A helical minibinder against ribosome-binding factor A

A phenylalanine on a β-strand marks the binding site on ribosome-binding factor A from a Saprospiraceae bacterium. Neighboring strands and helices supply further hydrophobic side chains, with charged residues nearby. The binder has 63 residues and meets this surface with two helices. All structures and binding effects described here are predicted by computation, not measured.

Target sequence: MESKRQKQTAEVIRRHFGNVLLDQGSYIYGEAFVTITKVQVTPDISLAKIYLSVFNTNDKEGVVEKIRENVSSLKRNLGHRIRKHVRRIPQISFYNDDTLDEMYRLNQLFDKLYDQDQMGQEE

Starting binder sequence: SEEEIEELEDEISTLQDTRYLAIQKVRSSGSPNKELIKYIKFLIKKIAELKVALEEEKKKLNQ

Each mutant is made from, and compared with, the best design so far, called the parent.

Mutant 1. The substitution is threonine 14 to methionine, in the binder's first helix, where the threonine rests against the target's strand residue Thr37. It is predicted to be very harmful, and the parent stays. The mutant has no reliable bound structure. A short side chain may be all that fits this close to the strand.

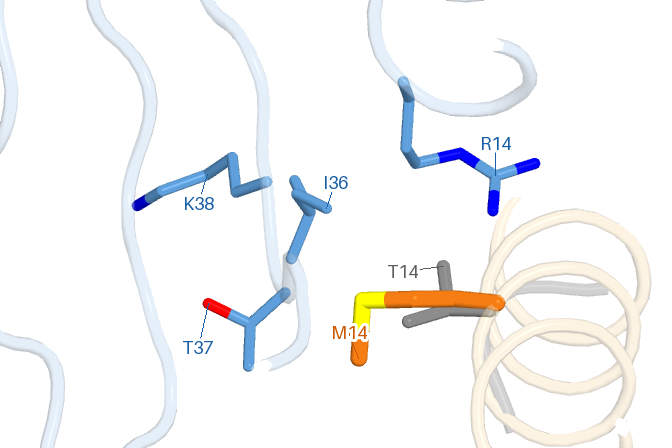
Threonine 14 to methionine, overlaid on the parent's pose, with the old side chain gray, the new one orange and target Arg14, Ile36, Thr37 and Lys38 blue. The close-ups each come from a single predicted structure, whose polar contacts are dashed; the text counts only contacts that most of the models share.

Mutant 2. Binder tyrosine 20, a first-helix residue that only grazes target Asn19, is changed to glutamine. The change is predicted to be helpful, and this mutant becomes the parent. Gln20 makes no lasting contact with the target. Elsewhere, binder Leu21 now reaches target Asn19, while binder Lys25 loses its hydrogen bond to the backbone of target Ala32. Removing a bulky ring may let the helix settle differently, although the contacts do not clearly explain the gain.

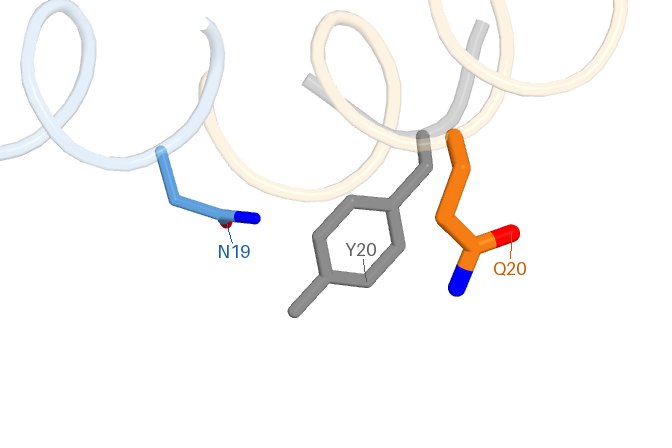
Tyrosine 20 to glutamine, beside target Asn19.

Mutant 3. Changing alanine 22 to glycine removes a first-helix methyl group that sits against target Phe33. The predicted effect is severely harmful, so the alanine is kept. No dependable complex emerges. Glycine probably costs both a close contact with the ring and some helix stability, since its flexible backbone favors the unfolded state.

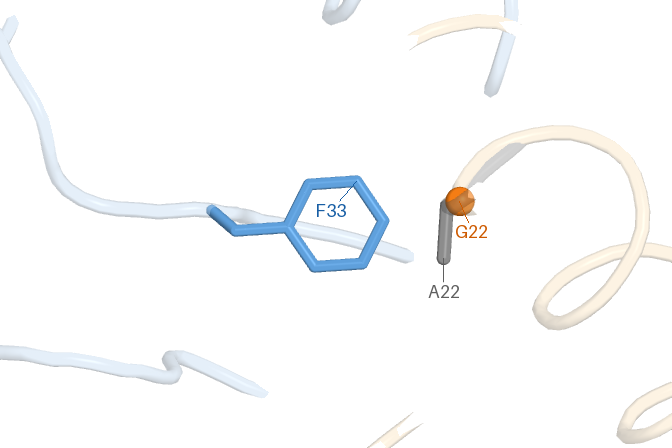
Alanine 22 to glycine, overlaid on the parent's pose, with target Phe33.

Mutant 4. In the second helix, leucine 36 lies against target Phe33 and Phe55, and is changed to isoleucine. This is predicted to be harmless but brings no gain, and the leucine remains. Ile36 touches the same rings. The aromatic patch apparently accepts either branching pattern in a hydrophobic side chain of this size.

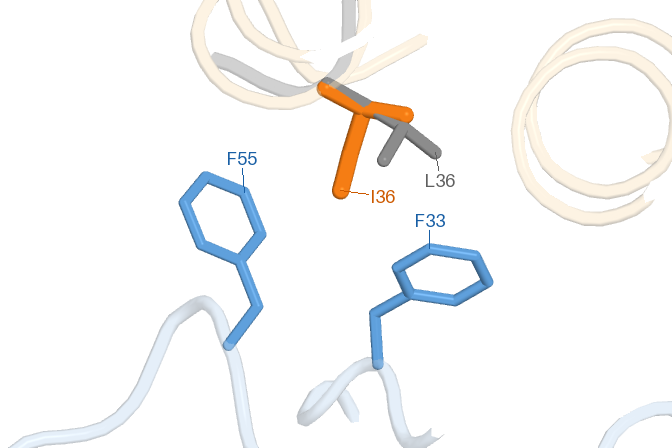
Leucine 36 to isoleucine, with target Phe33 and Phe55.

Mutant 5. Lysine 25 to tyrosine replaces a first-helix side chain that lies along target Leu22 and Phe33. The prediction is that it is harmful, and it is not retained. Tyr25 keeps the Phe33 contact and forms a hydrogen bond to the backbone of target Glu31, but no longer touches Leu22. A rigid ring may follow this surface less well than a flexible chain, and the added hydrogen bond does not compensate.

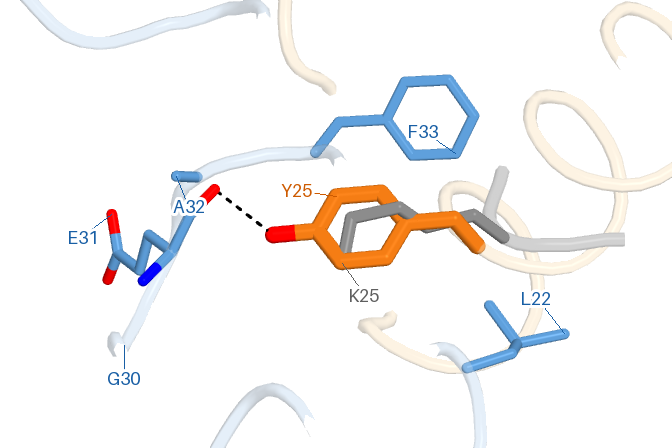
Lysine 25 to tyrosine, with target Leu22, Gly30, Glu31, Ala32 and Phe33.

Mutant 6. Near the end of the first helix, serine 28 has no persistent contact with the target, and is changed to arginine. Here the substitution is predicted to be helpful, giving a new parent. Arg28 lies against target Leu22 and forms a salt bridge with target Asp23. The gain likely comes from spanning a gap that serine cannot, with the hydrocarbon stem covering the leucine and the positive tip meeting the carboxylate.

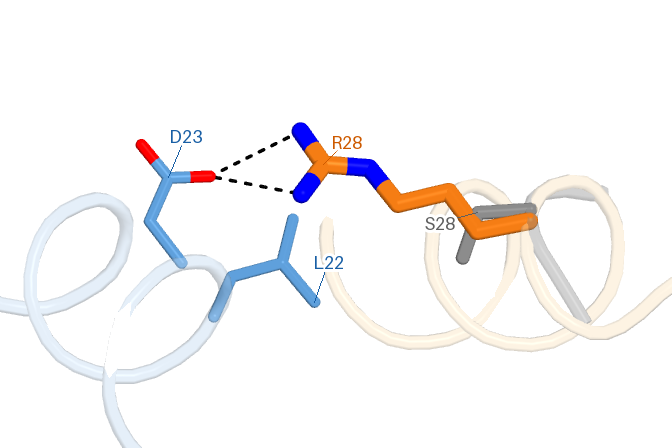
Serine 28 to arginine, with target Leu22 and Asp23.

Mutant 7. The substitution is tyrosine 39 to glutamine, in the second helix. The tyrosine sits among target Phe33, Phe55, Leu100 and Tyr104, bridging the strands and a helix. Its replacement is predicted to be very harmful and is discarded. The mutant cannot be placed on the target with confidence. A smaller, polar amide is probably a poor substitute for a broad ring in such hydrophobic surroundings.

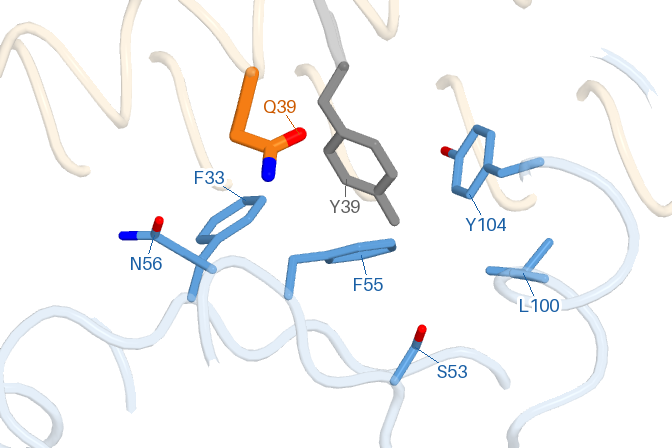
Tyrosine 39 to glutamine, with target residues including Phe33, Phe55, Leu100 and Tyr104.

Mutant 8. The same tyrosine 39, in contact with target Phe33, Phe55, Leu100 and Tyr104, is changed to valine. This is predicted to be harmful, though less so than glutamine, and the parent stands. Val39 reaches only Phe55 and Tyr104. Binder Glu35 and Leu36 both lose Phe55, while Glu35 gains Tyr104, and binder Thr18 gains a contact with Phe33 and a hydrogen bond to target Thr35. Hydrophobic character seems to preserve part of the fit, but valine appears too small to fill the site.

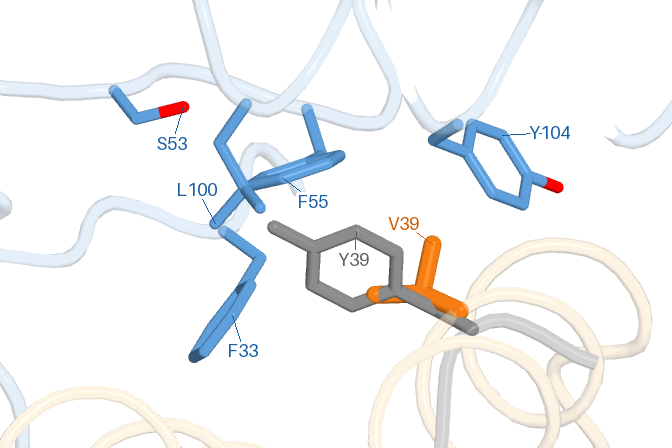
Valine in place of tyrosine 39, with target Phe33, Ser53, Phe55, Leu100 and Tyr104.

Mutant 9. Two first-helix substitutions are combined, glutamine 24 to arginine and lysine 25 to arginine. Both original residues touch target Leu22, and the lysine also touches Phe33. The pair is predicted to be neutral and is not carried forward. The arginines preserve these contacts and add hydrogen bonds, Arg24 to target Asn19 and Arg25 to the backbone of target Glu31 and Ala32. Such bonds may yield little because they replace bonds to water.

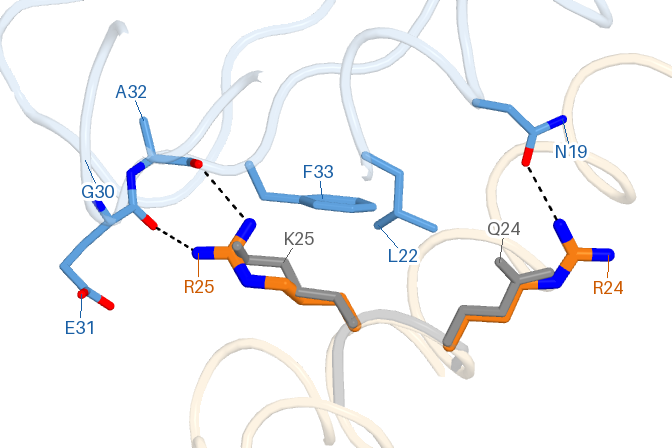
Glutamine 24 to arginine and lysine 25 to arginine, with target residues including Asn19, Leu22, Glu31, Ala32 and Phe33.

Mutant 10. This mutant carries leucine 15 to isoleucine and threonine 18 to isoleucine, both in the first helix. The leucine touches target Leu100, and the threonine touches target Thr35. Together they are predicted to be helpful, and both enter the parent. Each isoleucine keeps its predecessor's partner. Binder Lys46 largely loses target Met103, and binder Asp17 comes near the like-charged target Glu11. Ile18 may offer the strand more nonpolar surface than threonine does, but neither substitution can be credited separately.

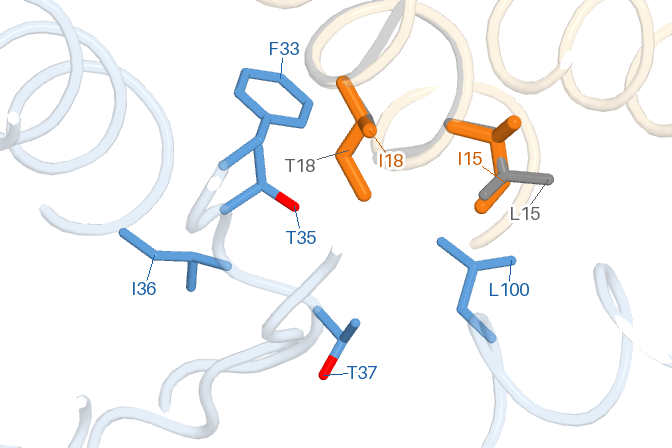
Leucine 15 to isoleucine and threonine 18 to isoleucine, with target residues including Phe33, Thr35 and Leu100.

Mutant 11. The second helix receives glutamate 35 to isoleucine and lysine 45 to isoleucine. The glutamate touches target Phe55 and forms a hydrogen bond to Tyr104, while the lysine only brushes target Asn107 and Asp111. Predicted to be harmless, with no advantage, the pair is set aside. Ile35 contacts target Phe55 and Asn56, Ile45 has no lasting partner, and binder Lys38 loses Tyr104. The new packing may offset what is lost at Tyr104.

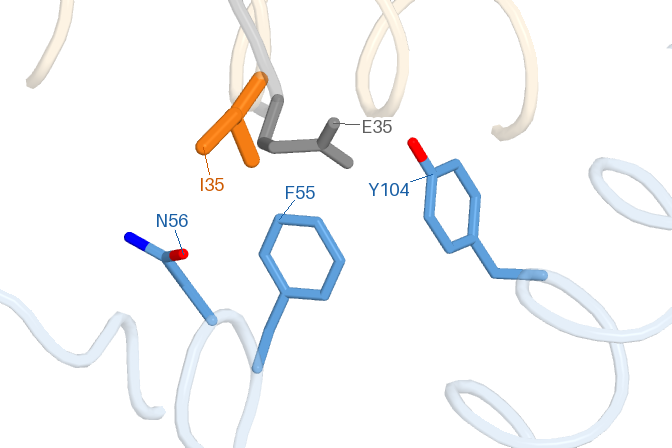
Glutamate 35 to isoleucine, with target Phe55, Asn56 and Tyr104.

Mutant 12. Glutamine 24 to asparagine, in the first helix, accompanies lysine 46 to methionine, in the second. The glutamine rests on target Leu22, and the lysine makes marginal contact with target Met103. The combination is predicted to be severely harmful and is dropped. It yields no trustworthy binding mode. Asparagine is shorter and less favorable in a helix than glutamine, but the parent's modest contacts here do not explain so large a loss, and either substitution could be responsible.

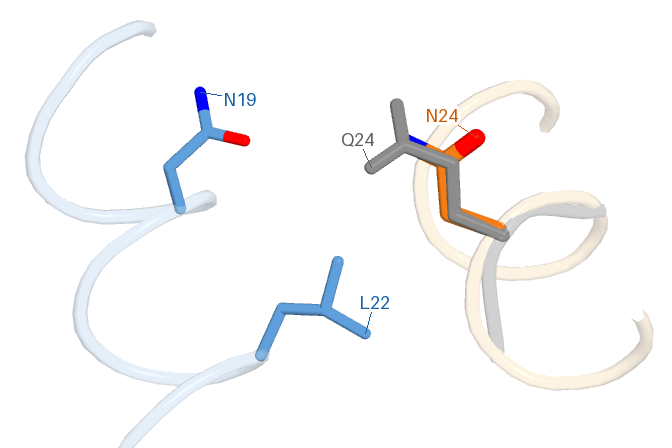
Glutamine 24 to asparagine, overlaid on the parent's pose, with target Asn19 and Leu22.

Mutant 13. Isoleucine 15, the first-helix residue against target Leu100, is changed to threonine. The predicted effect is neutral, and the isoleucine stays. Thr15 makes no sustained contact, while binder Lys46 now touches Leu100. The contact from position 15 thus seems dispensable, which suggests, without proving, that Ile18 matters more in mutant 10.

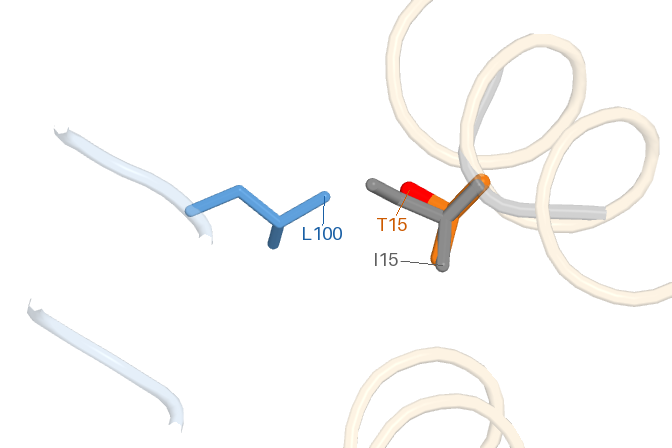
Isoleucine 15 to threonine, with target Leu100.

Mutant 14. Glutamate 6 to aspartate shortens a side chain that forms a salt bridge with target Lys7 near the start of the first helix. It is predicted to be harmless, leaving the parent in place. Asp6 does not maintain the bridge. An ion pair at the edge of an interface competes with water, and this one probably contributes little.

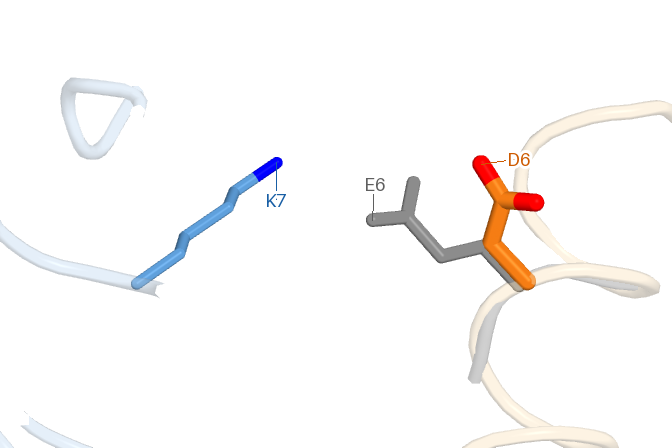
Glutamate 6 to aspartate, with target Lys7.

Mutant 15. The substitutions are glutamate 35 to proline and tyrosine 39 to leucine, in the second helix. The glutamate contacts target Phe55 and Tyr104, and the tyrosine contacts these as well as Phe33 and Leu100. This pair is predicted to be very harmful and is rejected. Both new residues form backbone hydrogen bonds to Tyr104, and Leu39 keeps the aromatic partners but not Leu100. Binder Leu36 loses Phe55, and binder Leu43 loses Leu100. Proline may distort the helix and leucine may underfill the site, but their effects cannot be separated.

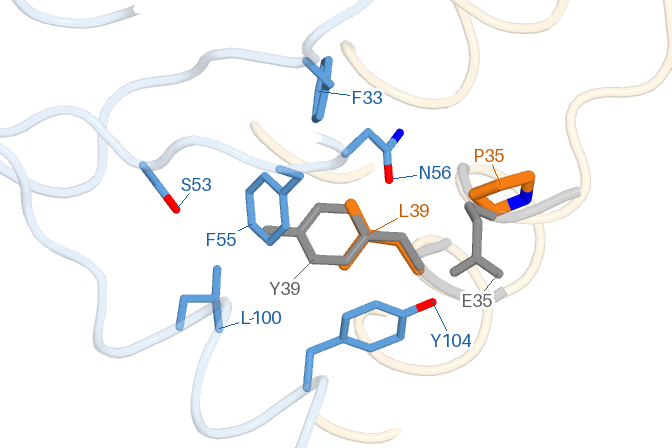
Glutamate 35 to proline and tyrosine 39 to leucine, with target residues including Phe33, Phe55, Leu100 and Tyr104.

Mutant 16. Lysine 25 to alanine and leucine 36 to alanine trim one side chain in each helix. Both residues touch target Phe33, and the leucine also touches Phe55. A strongly harmful effect is predicted, and neither is kept. The bound arrangement becomes uncertain. Trimming both likely leaves the aromatic patch poorly covered, though the share of each is unknown.

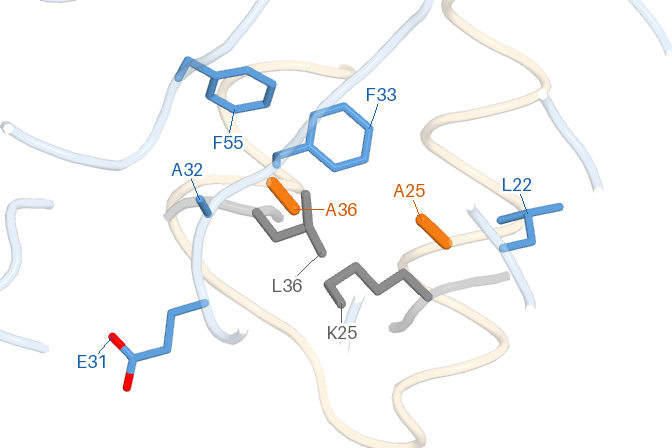
Lysine 25 to alanine and leucine 36 to alanine, overlaid on the parent's pose, with target residues including Phe33 and Phe55.

Mutant 17. Alanine 22 to valine is paired with lysine 25 to glutamate, at first-helix positions that both contact target Phe33. These substitutions are predicted to be very harmful, and the parent is retained. No convincing complex is obtained. Valine may crowd the ring, and glutamate may be repelled by target Glu31, so either could account for the loss.

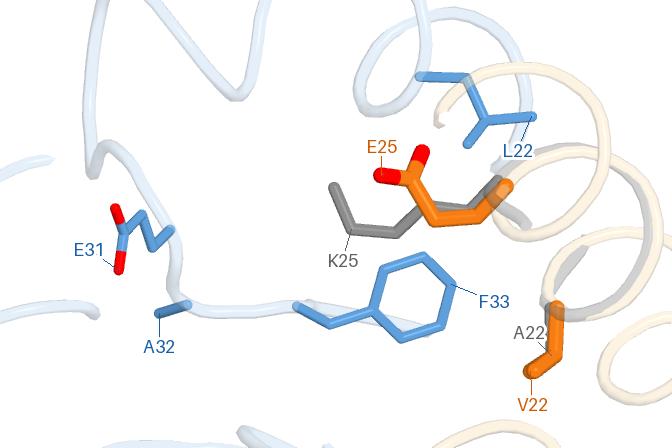
Alanine 22 to valine and lysine 25 to glutamate, overlaid on the parent's pose, with target Leu22, Glu31, Ala32 and Phe33.

The best design is mutant 10, which carries leucine 15 to isoleucine, threonine 18 to isoleucine, tyrosine 20 to glutamine and serine 28 to arginine. It is predicted to be a large improvement on the starting binder, and its interface is modelled with confidence.

Final binder sequence: SEEEIEELEDEISTIQDIRQLAIQKVRRSGSPNKELIKYIKFLIKKIAELKVALEEEKKKLNQ

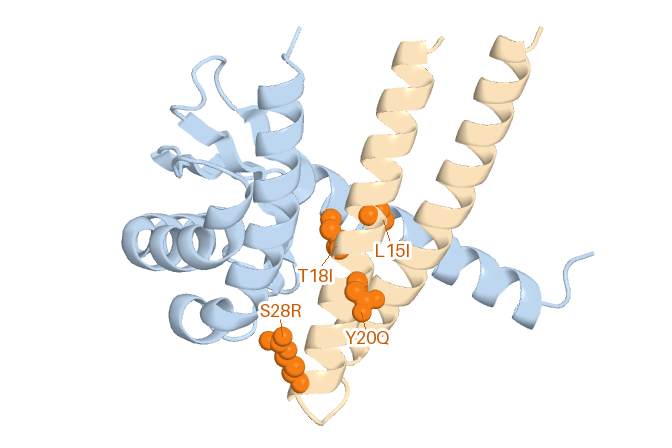
The final complex, with the target pale blue, the binder pale orange and the side chains that differ from the start as orange spheres.

The predictions favor a binder that closely covers the target's Phe33 and the adjoining Phe55, Leu100 and Tyr104. On the binder, this means a large aromatic residue at 39, leucine or isoleucine at 36, alanine at 22 and a long, flexible, positive side chain at 25. Binder Leu21 and Phe42 extend this hydrophobic surface but are untested. Against the target's strand, the favored residues are threonine at 14 and probably isoleucine at 18. At the edge, arginine at 28 suits target Leu22 and Asp23, and glutamine is preferred to tyrosine at 20, while positions 6 and 15 are more permissive.

The predictions disfavor smaller or polar replacements at 39, glycine at 22, methionine at 14 and tyrosine at 25. Substitutions that fare badly only in pairs, such as proline at 35, asparagine at 24 and glutamate at 25, call for caution without being individually implicated. Extra peripheral hydrogen bonds do not by themselves improve predicted binding.